Q: A glutamate sits between an arginine and an alanine on a helix near the end of the target's chain, offering a negative charge and several hydrogen-bond acceptors. What protein is this, and what is the binder?

A: The target is the large ribosomal subunit protein uL18 from Silvanigrellales, or possibly one domain of it. The binder is a nanobody, a single antibody domain with three binding loops, CDR1 to CDR3. All structures and effects on binding here are computed, reflecting how a structure prediction model judges the interface, and none is measured.

Q: Here is the target: MYRLINRKRIRQLRKMRFWRRRSSDLTKPRLCIFKSNRHIQAQVIDDVKGIVVACASSIEADMKSTGLRGKTMALKVGSLVAERAKNAGVSSVVFDRNGFTYHGRVQVLADSAREAGLQF

And the starting nanobody: QVKLEESGGGSVQAGGSLRLSCAASGHIDSLYTMGWFRQVPGKEREGVARIYTGAGIPWYADSVRDRFTISQDNAKNTVYLQMNSLKLEDTAIYYCTLSFGVSWWREQRQLVWGQGTQVTVSS

Co-folded model of the target and the binder:
């Protein structure tokens, strides 16, 4: 219990640091990561308009049907969100780890999004 | 530690088809990328196609898009390159490659390379 509470607090502090750095310029959309032990999602968010421009998630029916898990699913999610963002006219983003550390599934998702053409 | 075994090359008339295969053996991570480069004698190697294995996400060079298809059999750690509507300019030595991780393009020196197989397209 103690370690879980500390991790939640640490993640919240990292989220607050991101927003402090970003608050001066919201014109670039952000690629934001959402994950749990079983699932991962990425959203490209236009903070000026308050809308989600593109989204990809391991929960989508077509993604579930692949049977993919872990880093391989994260790779597919990153590639898919980048493709959808490009189709919506977004090629450059700010990466928002949403307080998660840059490793494992988060890193694989980010790397695959870059390889698919998102700049960040 | 990882070895690549290529097959399927040969000679064909323009407009014809060939199918290359490449089987990987040895210690292979669960996340890896396989693909082909090709080399015309006297020129530099160029990327042709690659696939993120498991995820099944292909990429193709513009010169071969819609004519070549890369596919995988993950149970055998094997990828295939179906080459249709072959042109004279497709004549080259085709090298199977393998990379661990997402970045196939960063450093050619970090790739595992096959022995190469000749593809010759004649008029």
């Amino acid at each position: 219990m103690y370690r879980l509470i500390n991790r939640k607090r640490i993640r919240q502090l990292r989220k607050m640091r991101f927003w402090r750095r970003r608050s001066s310029d919201l014109t670039k959309p952000r690629l934001c990561i959402f994950k749990s032990n079983r699932h991962i999602q990425a959203q490209v968010i236009d903070d000026v308009k308050g809308i989600v421009v593109a989204c990809a998630s391991s929960i989508e029916a077509d993604m579930k049907s692949t049977g993919l898990r872990g880093k391989t699913m994260a790779l597919k999610v990153g590639s898919l969100v980048a493709e959808r963002a490009k189709n919506a006219g977004v090629s450059s983003v700010v990466f928002d780890r949403n307080g998660f550390t840059y490793h494992g599934r988060v890193q694989v998702l980010a790397d695959s999004a870059r390889e698919a053409g998102l700049q960040f | 530690q990882v070895k690549l075994e290529e097959s399927g090359g040969g000679s064909v008339q323009a407009g014809g088809s060939l199918r290359l295969s490449c089987a990987a053996s040895g210690h292979i991570d669960s996340l890896y990328t396989m693909g082909w480069f090709r080399q015309v004698p006297g020129k530099e190697r160029e990327g042709v196609a690659r696939i993120y294995t498991g995820a099944g996400i292909p990429w193709y060079a513009d010169s071969v898009r819609d004519r070549f298809t890369i596919s995988q059999d993950n149970a055998k750690n094997t990828v295939y390159l179906q080459m249709n509507s072959l042109k004279l300019e497709d004549t080259a030595i085709y090298y199977c490659t393998l990379s661990f991780g997402v970045s196939w393009w960063r450093e050619q020196r970090q790739l595992v390379w096959g022995q190469g197989t000749q593809v010759t397209v004649s008029s």

How are they numbered, and how do they fit together?

A: Numbering runs sequentially along each chain, without an antibody scheme. The model cannot place the starting nanobody on the target with confidence. Every change is made in the nanobody, on the best design so far.

Q: What do I57V in CDR2 and S103R in CDR3 do?

A: They are predicted to be harmful. Valine shortens a greasy side chain and arginine adds a long, positive one, but the nanobody's placement remains uncertain, so no contact explains the loss. Neither is kept.

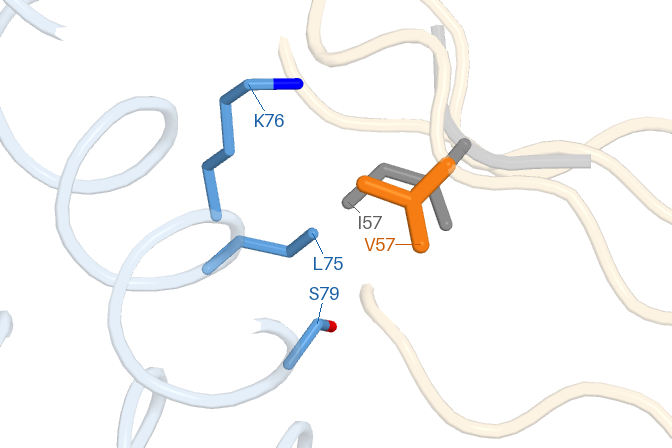
I57V near target Leu75, Lys76 and Ser79, with the old side chain gray, the new one orange and target residues blue. The close-ups each come from a single predicted structure, whose polar contacts are dashed; some don't hold up in repeat predictions, and the text doesn't count them.

Q: What about G54A in CDR2 with E107D in CDR3?

A: Predicted affinity falls. Alanine restricts a flexible backbone, while aspartate holds the same negative charge on a shorter arm. There is no reliable interface before or after, and the starting design stays.

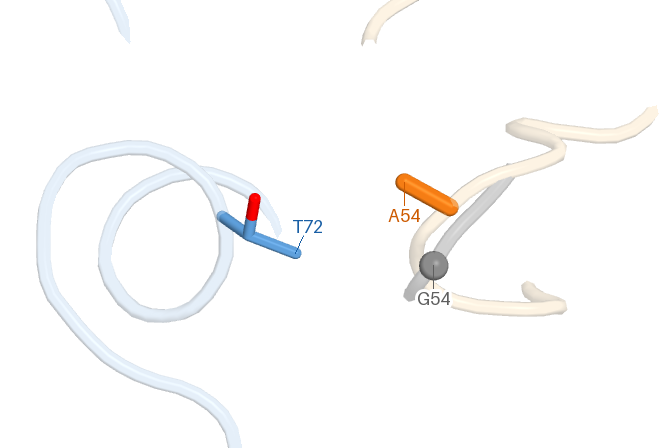
G54A, drawn with target Thr72.

Q: And I57V with R106L in CDR3?

A: This design is expected to be a weaker binder. Leucine replaces a positive charge with a hydrophobic group, without settling where the nanobody sits. Both changes are dropped.

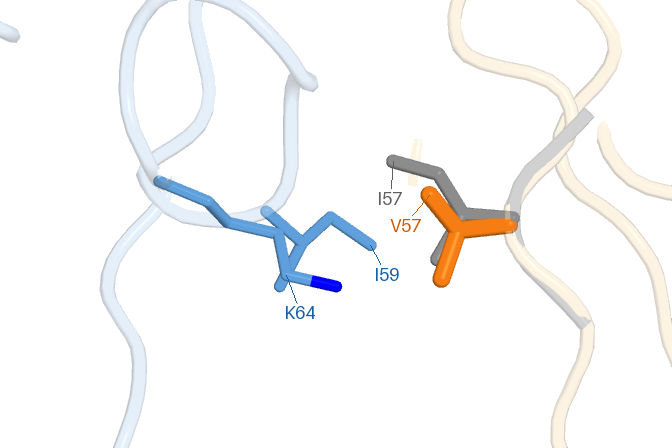
I57V with target Ile59 and Lys64, the old binder laid onto the new pose.

Q: How do S103G and W105Y, both in CDR3, fare?

A: They are predicted to be damaging and are discarded. Glycine loosens the loop and tyrosine offers a smaller aromatic surface than tryptophan. Either might matter, but the docking is too uncertain to say.

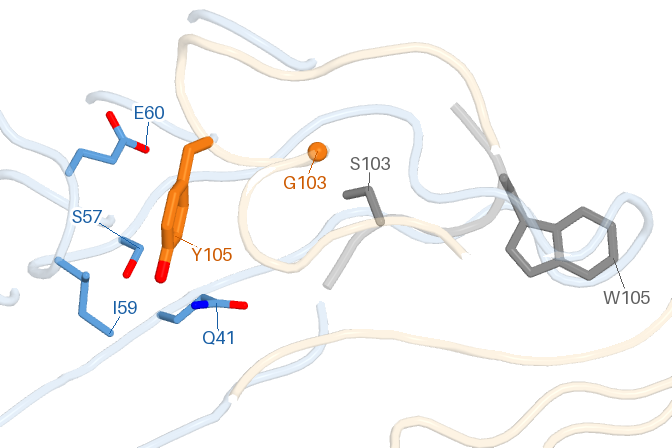
W105Y and S103G with target Gln41, Ser57, Ile59 and Glu60, the old binder laid onto the new pose.

Q: What happens with G54V and S103Q?

A: The nanobody is less likely to bind, by the model. CDR2 gains a branched side chain and CDR3 a longer polar one, yet neither finds a dependable partner. The starting design remains the reference.

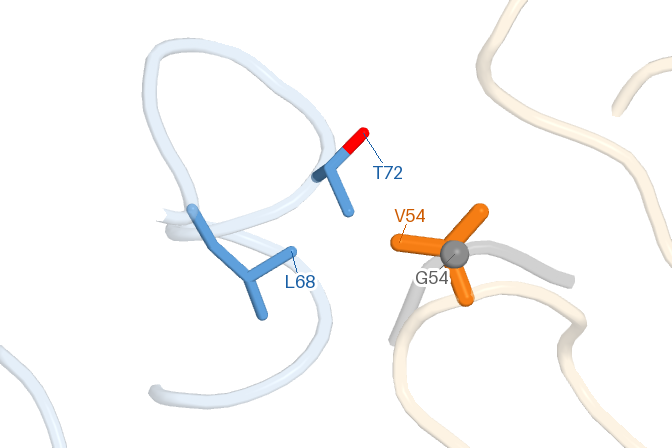
G54V near target Leu68 and Thr72.

Q: And A55Y in CDR2 with V102F in CDR3?

A: The pair is predicted to be harmful and is left behind. Aromatic rings can bury a lot of surface when there is a place for them, but these two produce no well-defined complex.

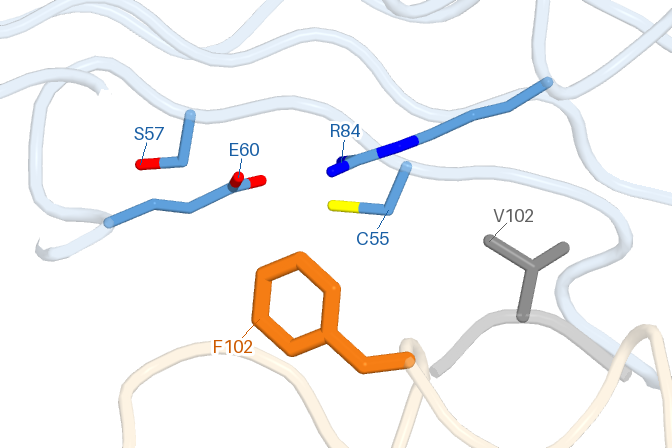
V102F with target Cys55, Ser57, Glu60 and Arg84, the old binder laid onto the new pose.

Q: What do V102A and S103G do?

A: Predicted affinity drops. Trimming these neighbors leaves CDR3 with less surface and probably more freedom, though there are no trustworthy contacts to test that explanation. Neither carries forward.

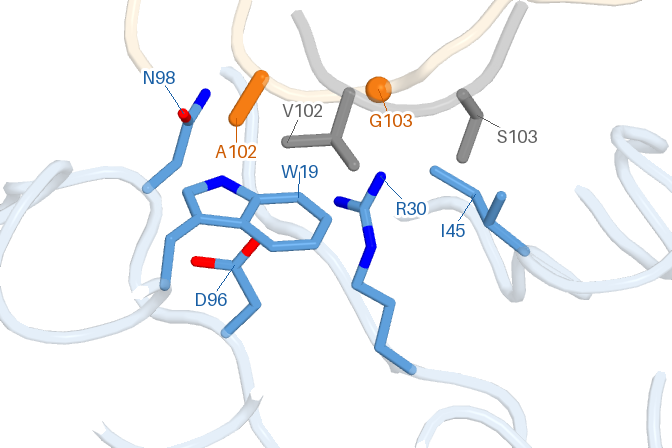
V102A and S103G with target Trp19, Arg30, Ile45, Asp96 and Asn98, the old binder laid onto the new pose.

Q: What about V102P with W105L?

A: A weaker binder is expected, so both are set aside. Proline constrains the loop's backbone, and leucine lacks tryptophan's ring and hydrogen-bond donor. How the nanobody meets the target is still unresolved.

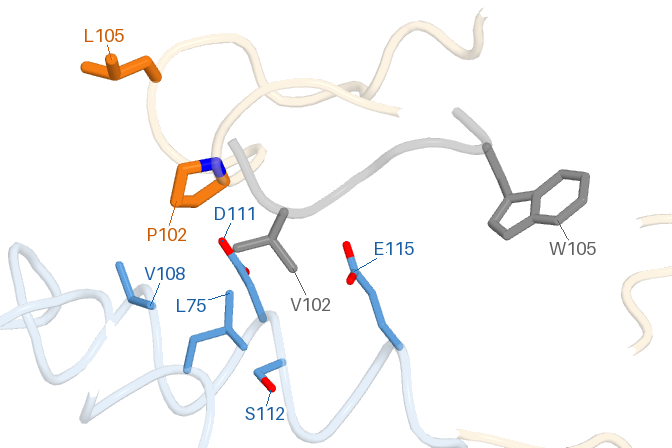
V102P and W105L near target Leu75, Val108, Asp111, Ser112 and Glu115.

Q: How do L31I in CDR1 and I57S in CDR2 fare?

A: Together they are predicted to be damaging. One moves a side chain's branch closer to the backbone, and the other trades a hydrophobic group for a small hydroxyl. No credible interface accounts for the result, and neither stays.

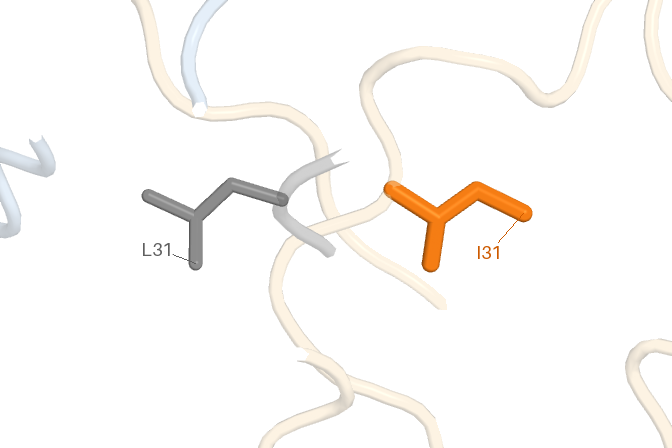
L31I, the old binder laid onto the new pose, with no target residue close enough to draw.

Q: And G54A with I57V?

A: This pair is predicted to be tolerated, coming out about level with the start. CDR2 gains a methyl group at one position and loses one at another, while placement stays doubtful. The starting design is still the best design so far.

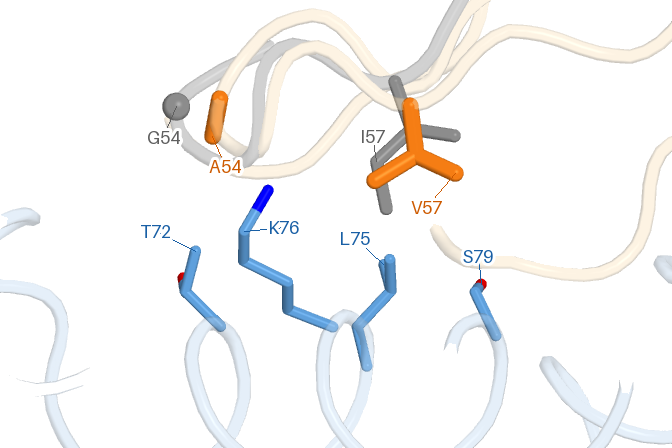
I57V and G54A near target Thr72, Leu75, Lys76 and Ser79.

Q: What happens with G54A and W104F in CDR3?

A: Binding becomes less likely, by the model. Phenylalanine is smaller than tryptophan and has no polar group, but without a settled complex the cause is unclear. Both changes are discarded.

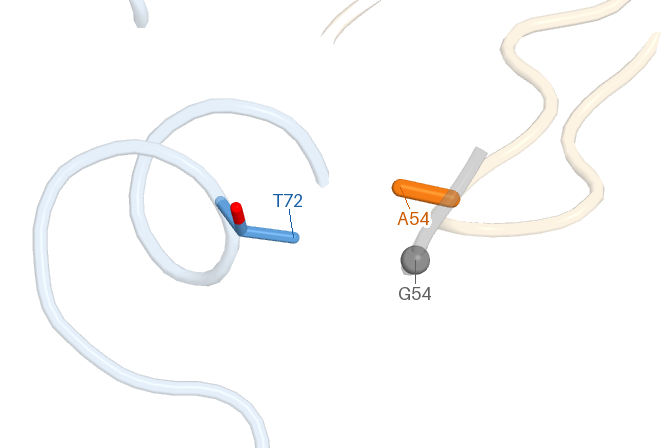
G54A beside target Thr72.

Q: What about L31G, Y52F, A55V and I57V together?

A: The set is predicted to be harmful and is not kept. It removes a CDR1 side chain, takes a hydroxyl off a CDR2 ring and reshapes two small hydrophobic residues. The model again finds no convincing fit.

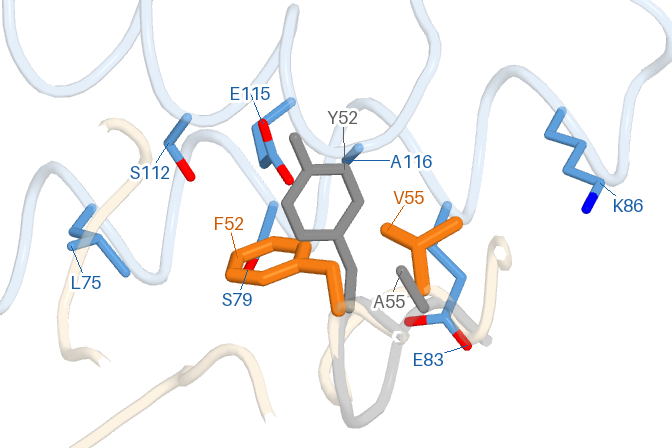
A55V and Y52F with target residues including Leu75, Ser79, Ser112 and Glu115, the old binder laid onto the new pose.

Q: And I57V, S103R, W104Y and Q110N together?

A: Predicted affinity rises, and this becomes the best design so far. The nanobody now has a defined place against the target's helices. In CDR3, Arg103 lies against target Asp111 and forms a salt bridge with it, while the backbone of Tyr104 hydrogen-bonds to target Glu115. In CDR2, Val57 only grazes target Leu75, Lys76 and Ser79. The nanobody's Asn110, in CDR3, makes no lasting contact.

The salt bridge is an appealing explanation, but I57V and S103R alone are predicted to be harmful. They seem to need W104Y, Q110N or both, perhaps to shape the loop.

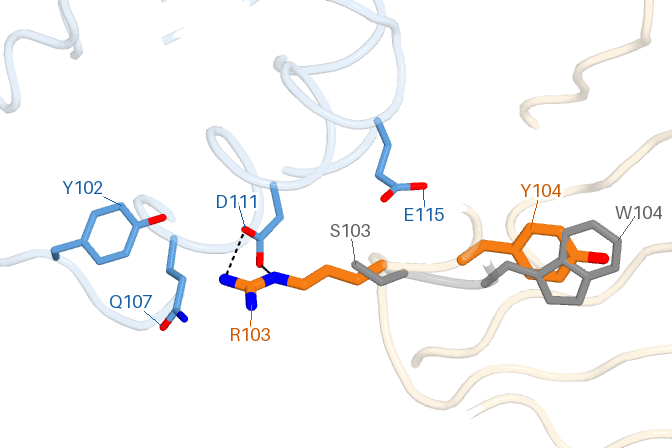
S103R and W104Y with target Tyr102, Gln107, Asp111 and Glu115.

Q: What do R103S and Y104F do to that design?

A: They are predicted to be severely damaging. The model loses its confident placement, and with it the contacts to target Asp111 and Glu115. Serine is short and neutral, so it cannot replace arginine's salt bridge. Phenylalanine lacks tyrosine's hydroxyl, but the hydrogen bond at that position comes from the backbone, so any harm from this swap has a less obvious cause. Their shares of the loss cannot be separated, and the nanobody keeps Arg103 and Tyr104.

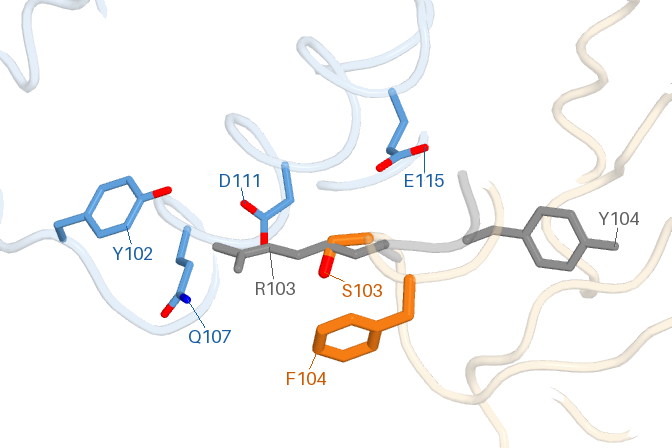
R103S and Y104F with target Tyr102, Gln107, Asp111 and Glu115.

Q: How do V102H and R106A fare?

A: They are predicted to be advantageous, and both are kept. The nanobody's Val102 rests against target Leu75, Asp111 and Ser112. Histidine keeps the Leu75 and Asp111 contacts, touches target Val108 in place of Ser112, and adds a hydrogen bond to Asp111. A polar ring plausibly suits this border between greasy and acidic residues.

The nanobody's Arg106 presses on target Arg114 and Glu115, bringing positive charges together. Alanine gives up that packing and removes the likely repulsion, while preserving the backbone hydrogen bond to Glu115. Either change could drive the gain.

Elsewhere, CDR2's Tyr52 now meets target Ser112 and its Trp59 meets target Ala116. The nanobody's framework Arg65 also comes near target Lys86, another pairing of like charges.

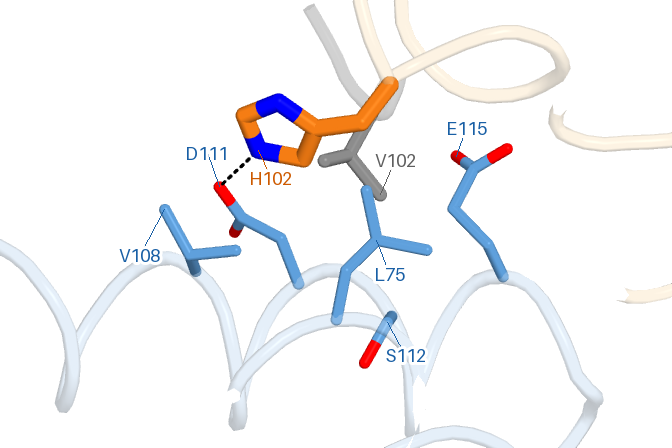
V102H among target Leu75, Val108, Asp111, Ser112 and Glu115.

Q: What about G54A and E107D on this design?

A: The result is expected to be a stronger binder, and it becomes the best design so far. Like the glycine before it, the nanobody's Ala54 just brushes target Leu68 and Thr72. Position 107 has no steady target contact with either acid. The new contact is next door, where CDR2's Ala55 settles against target Leu75, so a subtle shift in loop shape is a possible cause.

The same pair is predicted to be harmful in the starting design. Its value evidently depends on the rest of the nanobody.

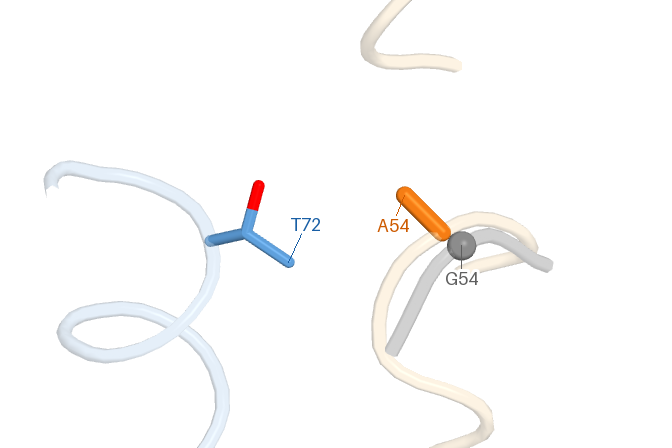
G54A shown with target Thr72.

Q: And I28L in CDR1 with G56D in CDR2?

A: The nanobody is more likely to bind, by the model, and both changes carry forward. Position 28 has no persistent target contact as isoleucine or leucine. The nanobody's Gly56 has none either, whereas Asp56 lightly touches target Lys76. Opposite charges could help there, although no salt bridge appears.

Nearby, the nanobody's Leu31 now leans on target Thr72, and the backbone of its Ala55 hydrogen-bonds to target Lys76. The benefit may come from better seating of both loops, with neither change isolated as the cause.

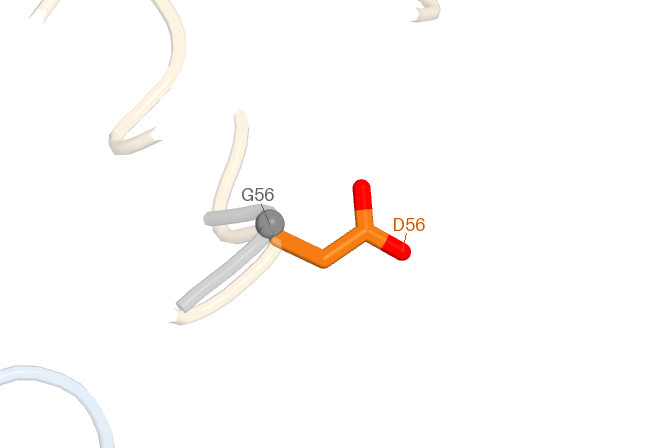
G56D, with no target residue close enough to draw.

Q: What happens with R50F and A55E in CDR2, plus W105K and A106H in CDR3?

A: Predicted affinity falls sharply, and the model can no longer place the nanobody reliably. Beforehand, the nanobody's Arg50 only skims target Glu115 and Ala116, while the backbones of its Ala55 and Ala106 bond to target Lys76 and Glu115, respectively. Its Trp105 lies against Glu115, hydrogen-bonds to it through its own backbone, and also bonds to the glutamate's backbone.

Lysine offers an opposite charge to that glutamate but cannot reproduce tryptophan's broad ring, and larger residues at 55 and 106 may disturb close backbone contacts. Any of the four could contribute, and none is kept.

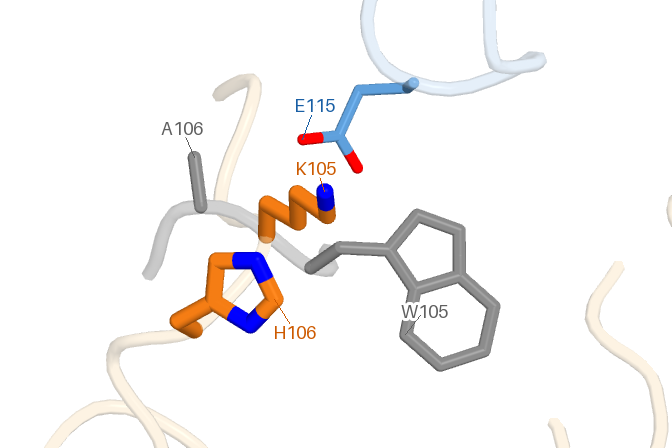
W105K and A106H with target Glu115, the variant laid onto the earlier design's pose.

Q: Which design is best overall?

A: It is the one carrying I28L, G54A, G56D, I57V, V102H, S103R, W104Y, R106A, E107D and Q110N. It is expected to be a far stronger binder than the start, and its predicted interface is confident.

Its sequence is: QVKLEESGGGSVQAGGSLRLSCAASGHLDSLYTMGWFRQVPGKEREGVARIYTAADVPWYADSVRDRFTISQDNAKNTVYLQMNSLKLEDTAIYYCTLSFGHRYWADQRNLVWGQGTQVTVSS

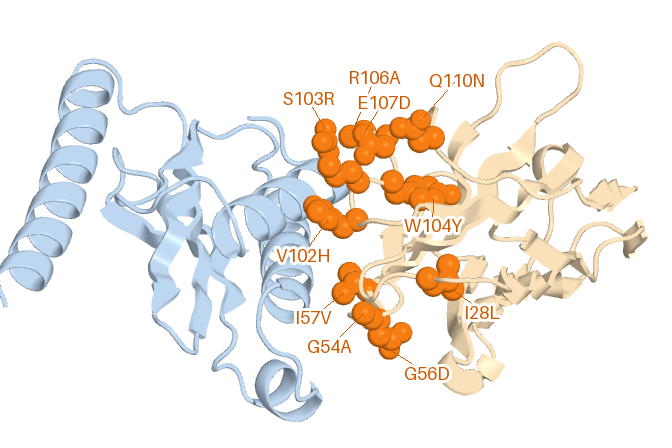
The whole final complex, with the target pale blue, the binder pale orange and side chains that differ from the start as orange spheres.

Q: What does this target want from a binder?

A: The predictions favor a CDR3 that lies along target Asp111 and Glu115. At nanobody position 102 they favor histidine, which touches target Leu75 and hydrogen-bonds to Asp111. Arginine suits 103, still resting on Asp111 in the final design, though without the earlier salt bridge. Tyrosine at 104, tryptophan at 105 and a small alanine at 106 all present their backbones to Glu115, with the tryptophan adding side-chain contact.

Around that core, they favor compact CDR2 residues, Ala55 and Val57, against target Lys76. Aromatic Tyr52 covers target Leu75 and Ser112, Trp59 covers target Ala116, and CDR1's hydrophobic Leu31 meets target Thr72.

They argue against replacing the nanobody's Arg103 and Tyr104 together and, more tentatively, against losing its Trp105, crowding its backbone contacts or putting a positive charge beside target Arg114. These preferences come from grouped changes, so the predictions favor the combination more firmly than any single residue.